Engineer: The target is the ParE toxin of the parDE type II toxin-antitoxin system from Alphaproteobacteria.

Target sequence: MAKLIVSPQAELDTATIVAMLTDTAGTSVAERYRRDFEELFERFTKFPTSGSPRRSLSRYARIGVVAPYVVIYEHRGETVRIVRVLDGRRNITRKLVRE

Starting minibinder: MEPKPTLRILSNKEVEVEVEGVKLRIPVEEGEIEEVPNPFSNFTAFVVNYPNGSYTLYLIVPKREGDKLELIPFPFKYPHKREQ

Analyst: All structures and effects here are computed, and none has been confirmed by experiment.

Engineer: Binder Y78 rests on target V6 and F41, while binder E83 touches target I5 and forms a salt bridge with R81. Is binding gained or reduced with Y78->F/E83->L?

Analyst: Sharply reduced, in the prediction. Both new side chains keep the packing, but leucine cannot pair with target R81. Losing that charge pair may matter, though the tyrosine hydroxyl disappears at the same time.

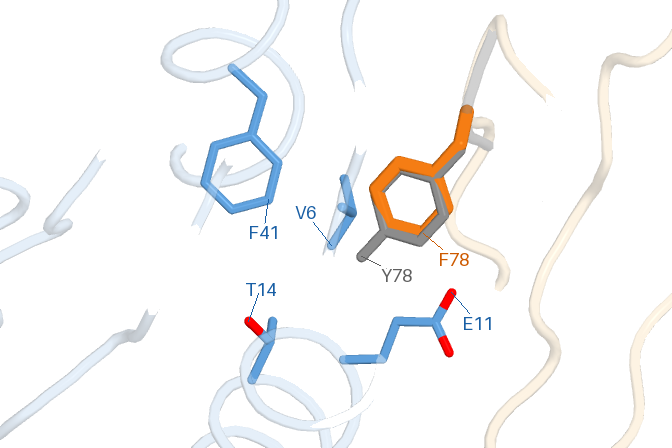
Y78->F beside target V6, E11, T14 and F41, with the old side chain gray, the new one orange and target residues blue. In every panel, a dashed line is a polar contact in that particular model; the description keeps to bonds found in a majority of the models.

Engineer: Binder Y55 lies against target E11 and hydrogen-bonds to it. Which way does affinity move with Y55->R/E83->D, which also changes the partner of target R81?

Analyst: Steeply downward, as modelled. Binder R55 forms a salt bridge with E11, but binder L57 loses that residue, and D83 has no stable partner. Aspartate may be too short to reach target R81.

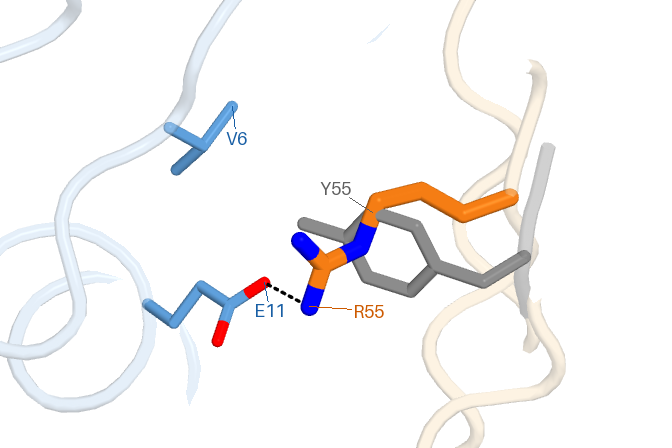
Y55->R near target V6 and E11.

Engineer: Binder F74, on a strand, covers target V18, A30, E31 and R34. Should I prioritize F74->V/E83->D?

Analyst: No, predicted binding falls a long way. The complex has no reliable placement, so the new contacts are unknown. Both side chains get shorter, and either could be responsible. The starting design remains the running best.

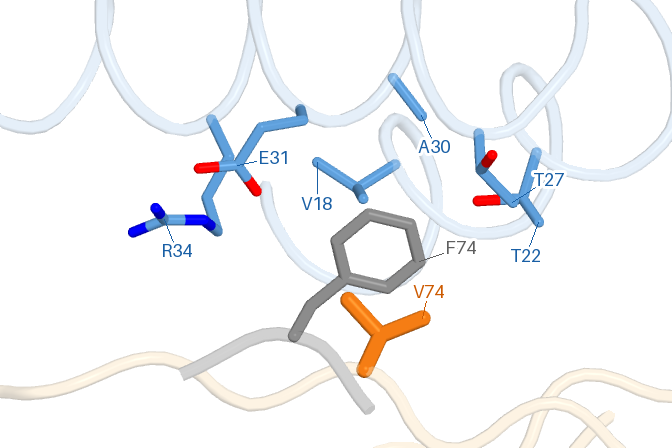
F74->V among target V18, T22, A30, E31 and R34.

Engineer: Binder S41 sits in a loop with no lasting target contact, and the backbone of binder P75 hydrogen-bonds to target R34. Would dropping S41->K/P75->A mean missing a better binder?

Analyst: Yes, keep it; it is predicted to bind better and becomes the running best. A75 retains the backbone bond, K41 finds no steady partner, and binder I72 now meets target T22. Removing proline might let the strand settle more comfortably, but the substitutions' contributions cannot be separated.

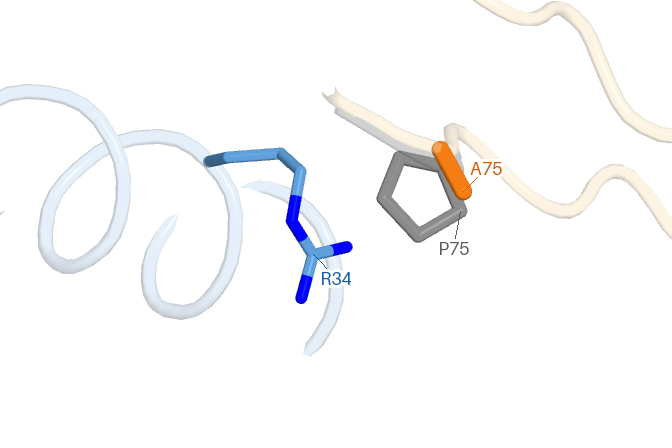
P75->A next to target R34.

Engineer: Binder V19 and E34 are strand residues that make no regular contact with the target. Does V19->A/E34->R weaken the hold?

Analyst: No, the predicted hold is about the same, so neither is carried forward. Both positions stay off the interface. Binder F43 picks up target L12 and binder K63 bonds to the backbone of target T22, with no evident benefit.

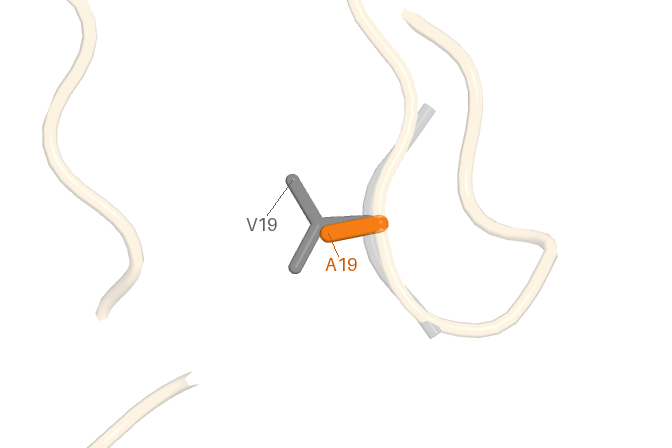
V19->A, with no target residue close enough to draw.

Engineer: Binder L57 leans on target E11, and binder F76 on target T14, V18 and R34. What is the effect of L57->I/F76->Q?

Analyst: Negative, and strongly so in the prediction, which yields no dependable binding arrangement. A polar amide probably replaces the ring poorly against target V18, although isoleucine's different branching could also contribute.

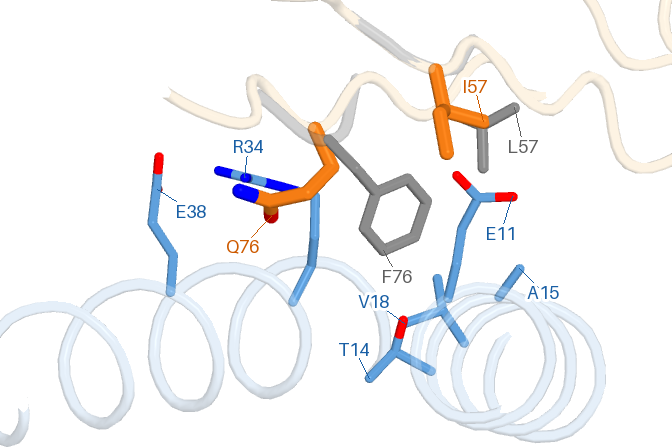
L57->I/F76->Q laid onto the earlier design's pose, near target E11, T14, V18 and R34.

Engineer: In the running best, binder F43 touches target A15, T16 and A19, and binder F74 spans target V18, T22, A30, E31 and R34. Is binding gained or reduced with F43->E/F74->I?

Analyst: Neither; predicted binding hardly changes, and the running best stays. E43 keeps only target A19 and I74 only target V18. Binder L59 gains target A19, but the contacts of binder K63 and A75 disappear. The contacts don't explain why so much loss is tolerated.

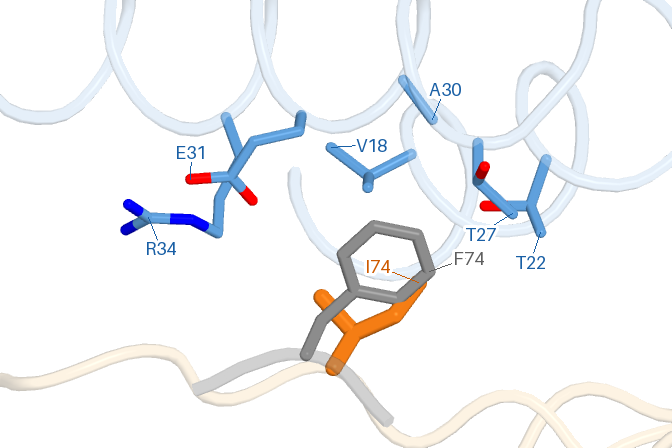
F74->I facing target V18, T22, A30, E31 and R34.

Engineer: Binder V61 sits against target A19 and T22, along the same strand as L57, which meets target E11. Where does affinity go with L57->Y/V61->M?

Analyst: Far downward, by the prediction. Y57 only grazes target E11 and A15, while M61 extends to target D23. Binder F43 loses target A15, and binder K63 and I72 lose target T22. The larger side chains may prop the sheet away from the helix.

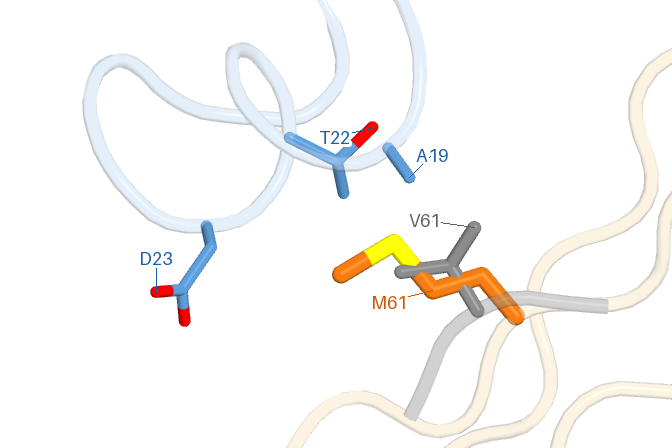
V61->M beside target A19, T22 and D23.

Engineer: Binder I72 touches target T22 and T27. Binder H80, in a loop, lies on target I5 and V6 and hydrogen-bonds to the V6 backbone. Does I72->V/H80->I deserve priority?

Analyst: No, expected binding falls. V72 keeps both threonines, while I80 shifts to target K3, L4 and I5. Isoleucine's side chain cannot hydrogen-bond, so the lost link to the target strand is a plausible cause.

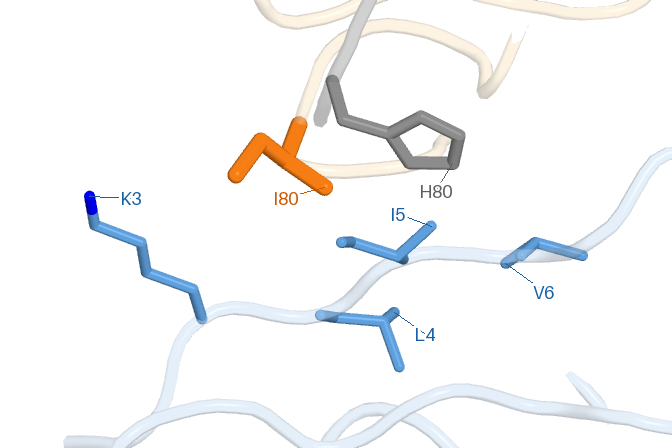
H80->I along target K3, L4, I5 and V6.

Engineer: Binder F40, another loop residue, rests on target L12, and binder L57 on target E11. Would I miss a better binder by dropping F40->H/L57->R?

Analyst: No, drop it; modelled binding declines. H40 hardly reaches L12. R57 forms a salt bridge with E11, but binder R82 loses its own. The variant seems to trade one charge pair for another while giving up hydrophobic packing.

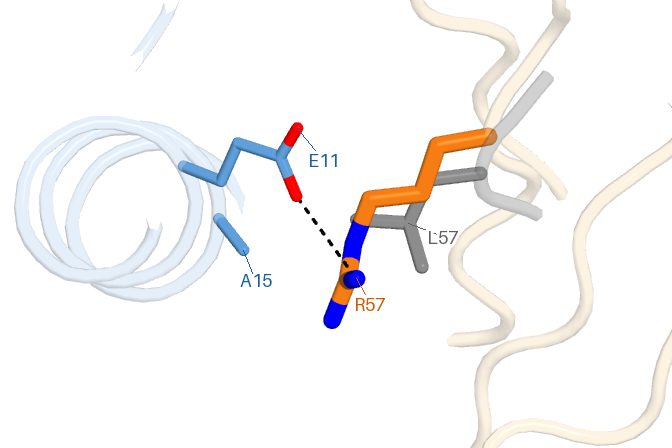
L57->R near target E11 and A15.

Engineer: F40->Y/V61->I changes the binder ring on target L12 and the valine on target A19 and T22. Does it loosen the hold?

Analyst: Yes, the computed hold is reduced. Y40 still meets L12, I61 adds target V18, and binder K63 bonds to the target T22 backbone. These contacts offer no clear reason, though the extra bulk may fit less well.

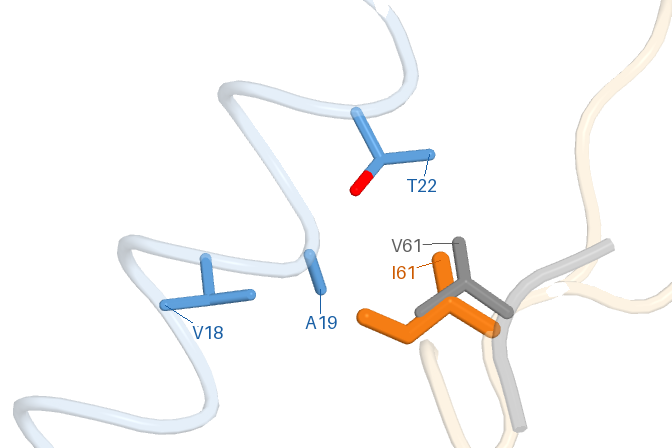
V61->I against target V18, A19 and T22.

Engineer: Binder K63 and I72 both touch target T22, and I72 also reaches target T27. What's the effect of K63->R/I72->R?

Analyst: Negative, as predicted. Both arginines keep the packing and add hydrogen bonds, R63 to the T22 backbone and R72 to T27. Perhaps those bonds don't repay the cost of restraining and partly burying two long, charged side chains.

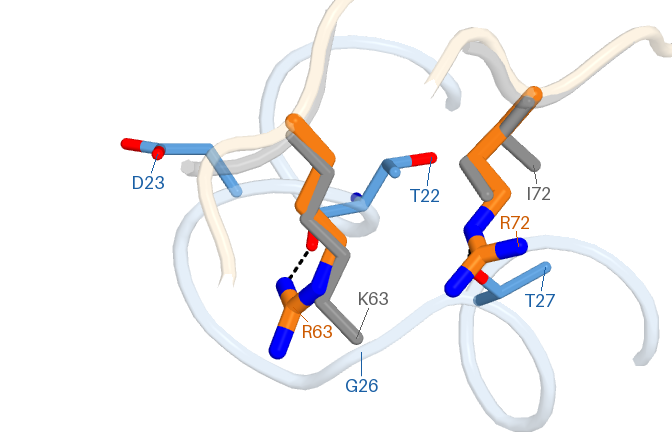
K63->R/I72->R around target T22, D23, G26 and T27.

Engineer: Binder F40 covers target L12, and binder F74 the patch from target V18 to R34. Does F40->D/F74->M gain or reduce binding?

Analyst: It reduces predicted binding. D40 has no persistent contact, as might be expected of a carboxylate offered to a leucine. M74 keeps target V18, A30 and E31 and adds T27, but gives up T22 and R34. Either change could carry the cost.

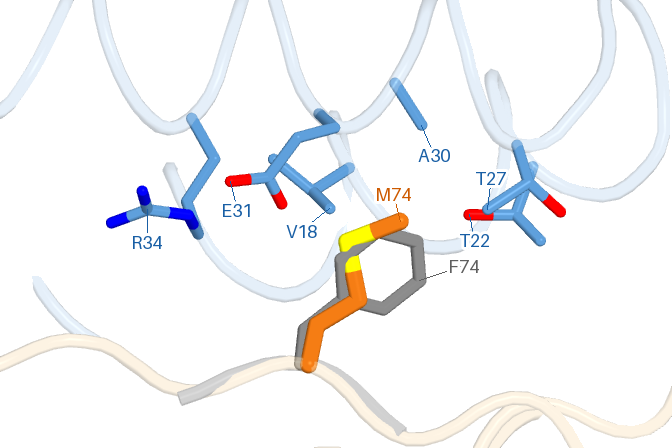
F74->M among target V18, T22, T27, A30, E31 and R34.

Engineer: Binder K63 and F74 share target T22, with F74 also covering V18 and its neighbors. Which direction does affinity take with K63->N/F74->Q?

Analyst: Sharply downward in the prediction, with no trustworthy pose to inspect. Two amides probably make poor replacements for lysine's long carbon chain and a hydrophobic ring.

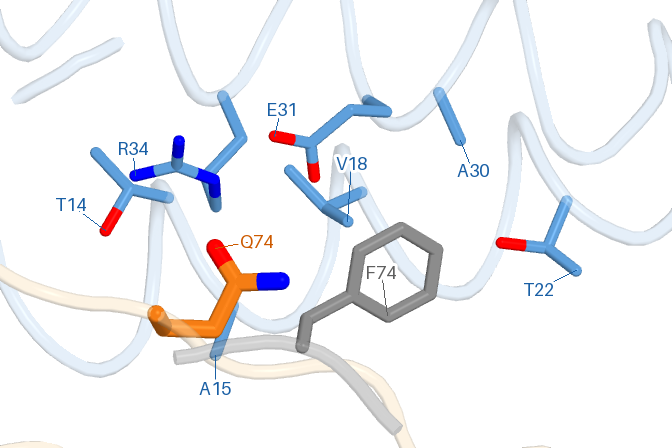
F74->Q laid onto the earlier design's pose, near target V18, T22, A30, E31 and R34.

Engineer: Should I prioritize F74->Y/H80->I? It alters the binder ring over target V18 and the histidine bonded to the target V6 backbone.

Analyst: No, modelled binding falls. Y74 preserves the ring's contacts and adds a hydrogen bond to target T22, while I80 touches only target K3. Both variants carrying I80 lose the backbone bond and fare worse, which casts suspicion on it without isolating it.

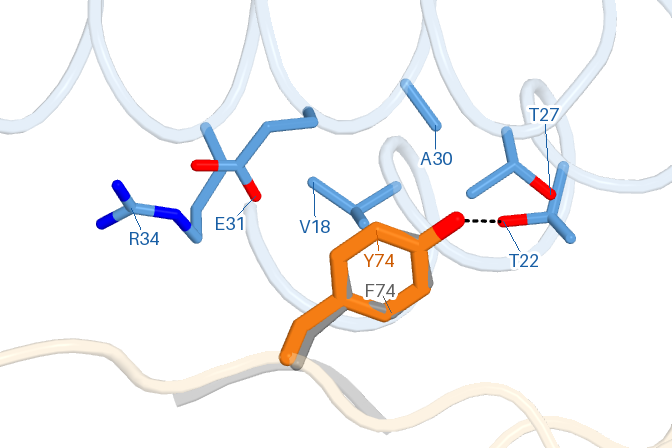
F74->Y beside target V18, T22, A30, E31 and R34.

Engineer: The backbone of binder A75 bonds to target R34, and binder F76 packs against target T14, V18 and R34. I'm tempted to drop A75->D/F76->Q. Would I lose a better binder?

Analyst: No, drop it; predicted binding declines steeply. D75 keeps the backbone bond, but Q76 leaves the ring's old partners for target E38. Both variants with Q76 do far worse, suggesting that this patch needs nonpolar cover.

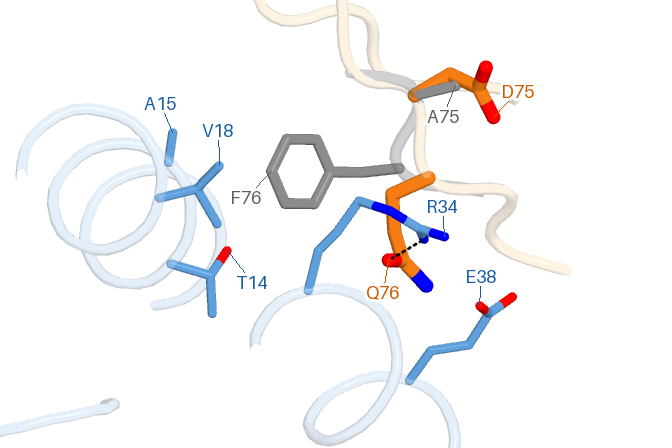
A75->D/F76->Q near target T14, V18, R34 and E38.

Engineer: Binder V19 and P27 lie in strands, and neither has a consistent target contact. Does V19->A/P27->R reduce the hold?

Analyst: No, the predicted hold becomes firmer, making this the running best. Neither new residue engages the target, and binder F43 and I72 lose target A15 and T22, respectively, so contacts don't explain the gain. Replacing a strand proline may help the fold. V19->A earlier appeared in a neutral pair, which hints at P27->R without proving it.

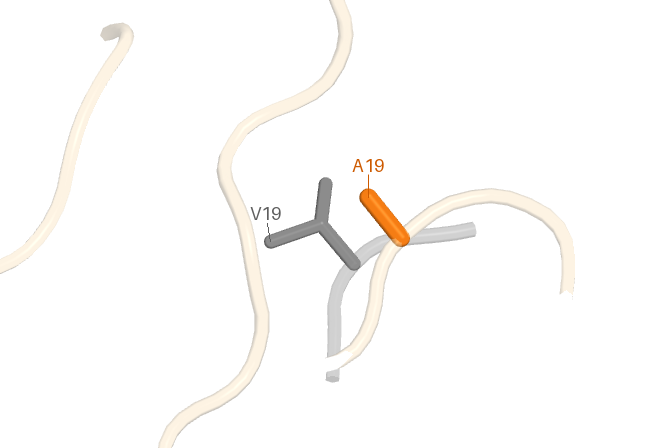
V19->A, shown without target residues because none lies near enough.

Engineer: Binder K63 touches target T22, and binder H80 holds target I5 and V6. How does K63->L/H80->Y affect binding?

Analyst: Negatively, by a large predicted margin. L63 stays on T22, but Y80 moves to target K3 and L4 without the V6 backbone bond, and binder L57 loses target E11. The bigger ring probably cannot reproduce histidine's bonding geometry.

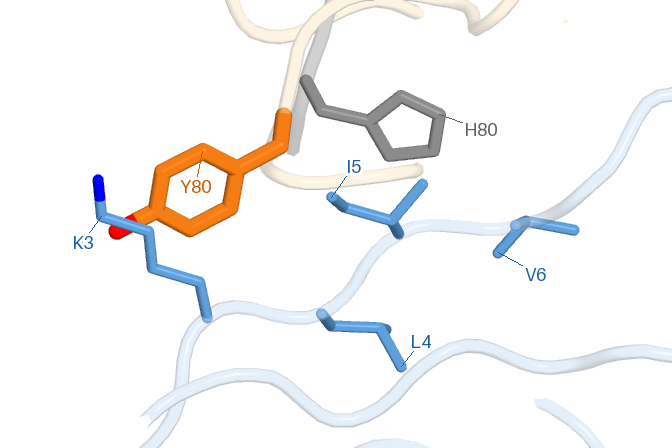
H80->Y along target K3, L4, I5 and V6.

Engineer: Binder F40 now lies on target L12 and A15, and binder F74 still spans target V18 to R34. Is binding gained or reduced with F40->E/F74->M?

Analyst: Reduced, according to the prediction. E40 makes no steady contact, and M74 keeps most of the patch but loses target T22. Binder P39 and F43 take over target L12 and A15, apparently without making up the loss. An acid again seems ill suited to that nonpolar surface, though methionine accompanies it both times.

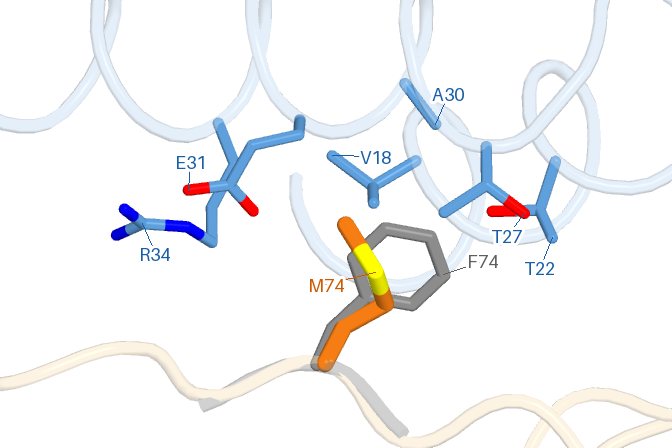
F74->M facing target V18, T22, A30, E31 and R34.

Engineer: Which design is best overall?

Analyst: The one carrying V19->A/P27->R/S41->K/P75->A. It is predicted to bind far better than the start, with a confidently modelled interface.

Final sequence: MEPKPTLRILSNKEVEVEAEGVKLRIRVEEGEIEEVPNPFKNFTAFVVNYPNGSYTLYLIVPKREGDKLELIPFAFKYPHKREQ

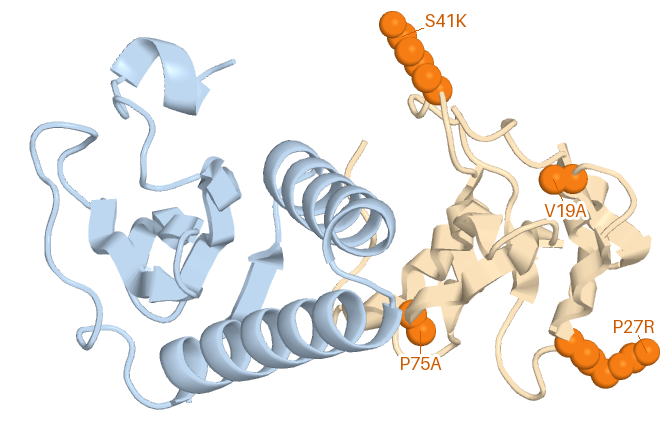
The whole final complex, with the target pale blue, the binder pale orange and side chains that differ from the start as orange spheres.

Engineer: What does this target want from a binder?

Analyst: The predictions favor nonpolar cover along the target helix running from L12 to T22, supplied by binder F40, L57, L59, V61, F74 and F76. Binder Y78 and P79 extend that cover to target V6, F41 and L4. Phenylalanine is favored at 40 and 76. Position 74 is less clear, since isoleucine is tolerated in a pair that also replaces F43.

They also favor specific polar anchors: binder Y55 and R82 on target E11, binder H80 on the target V6 backbone, binder E83 on target R81, and the backbone of binder 75 on target R34.

Variants fare worse with acids at 40, glutamine at 74 or 76, larger residues at 57 or 61, or any tested replacement of K63, H80 or E83, although all these come in pairs. Extra hydrogen bonds and salt bridges bring no predicted gain by their mere presence. Both improving variants replace a strand proline and leave the main contact side chains in place, so the predictions favor preserving those and adjusting the sheet that supports them.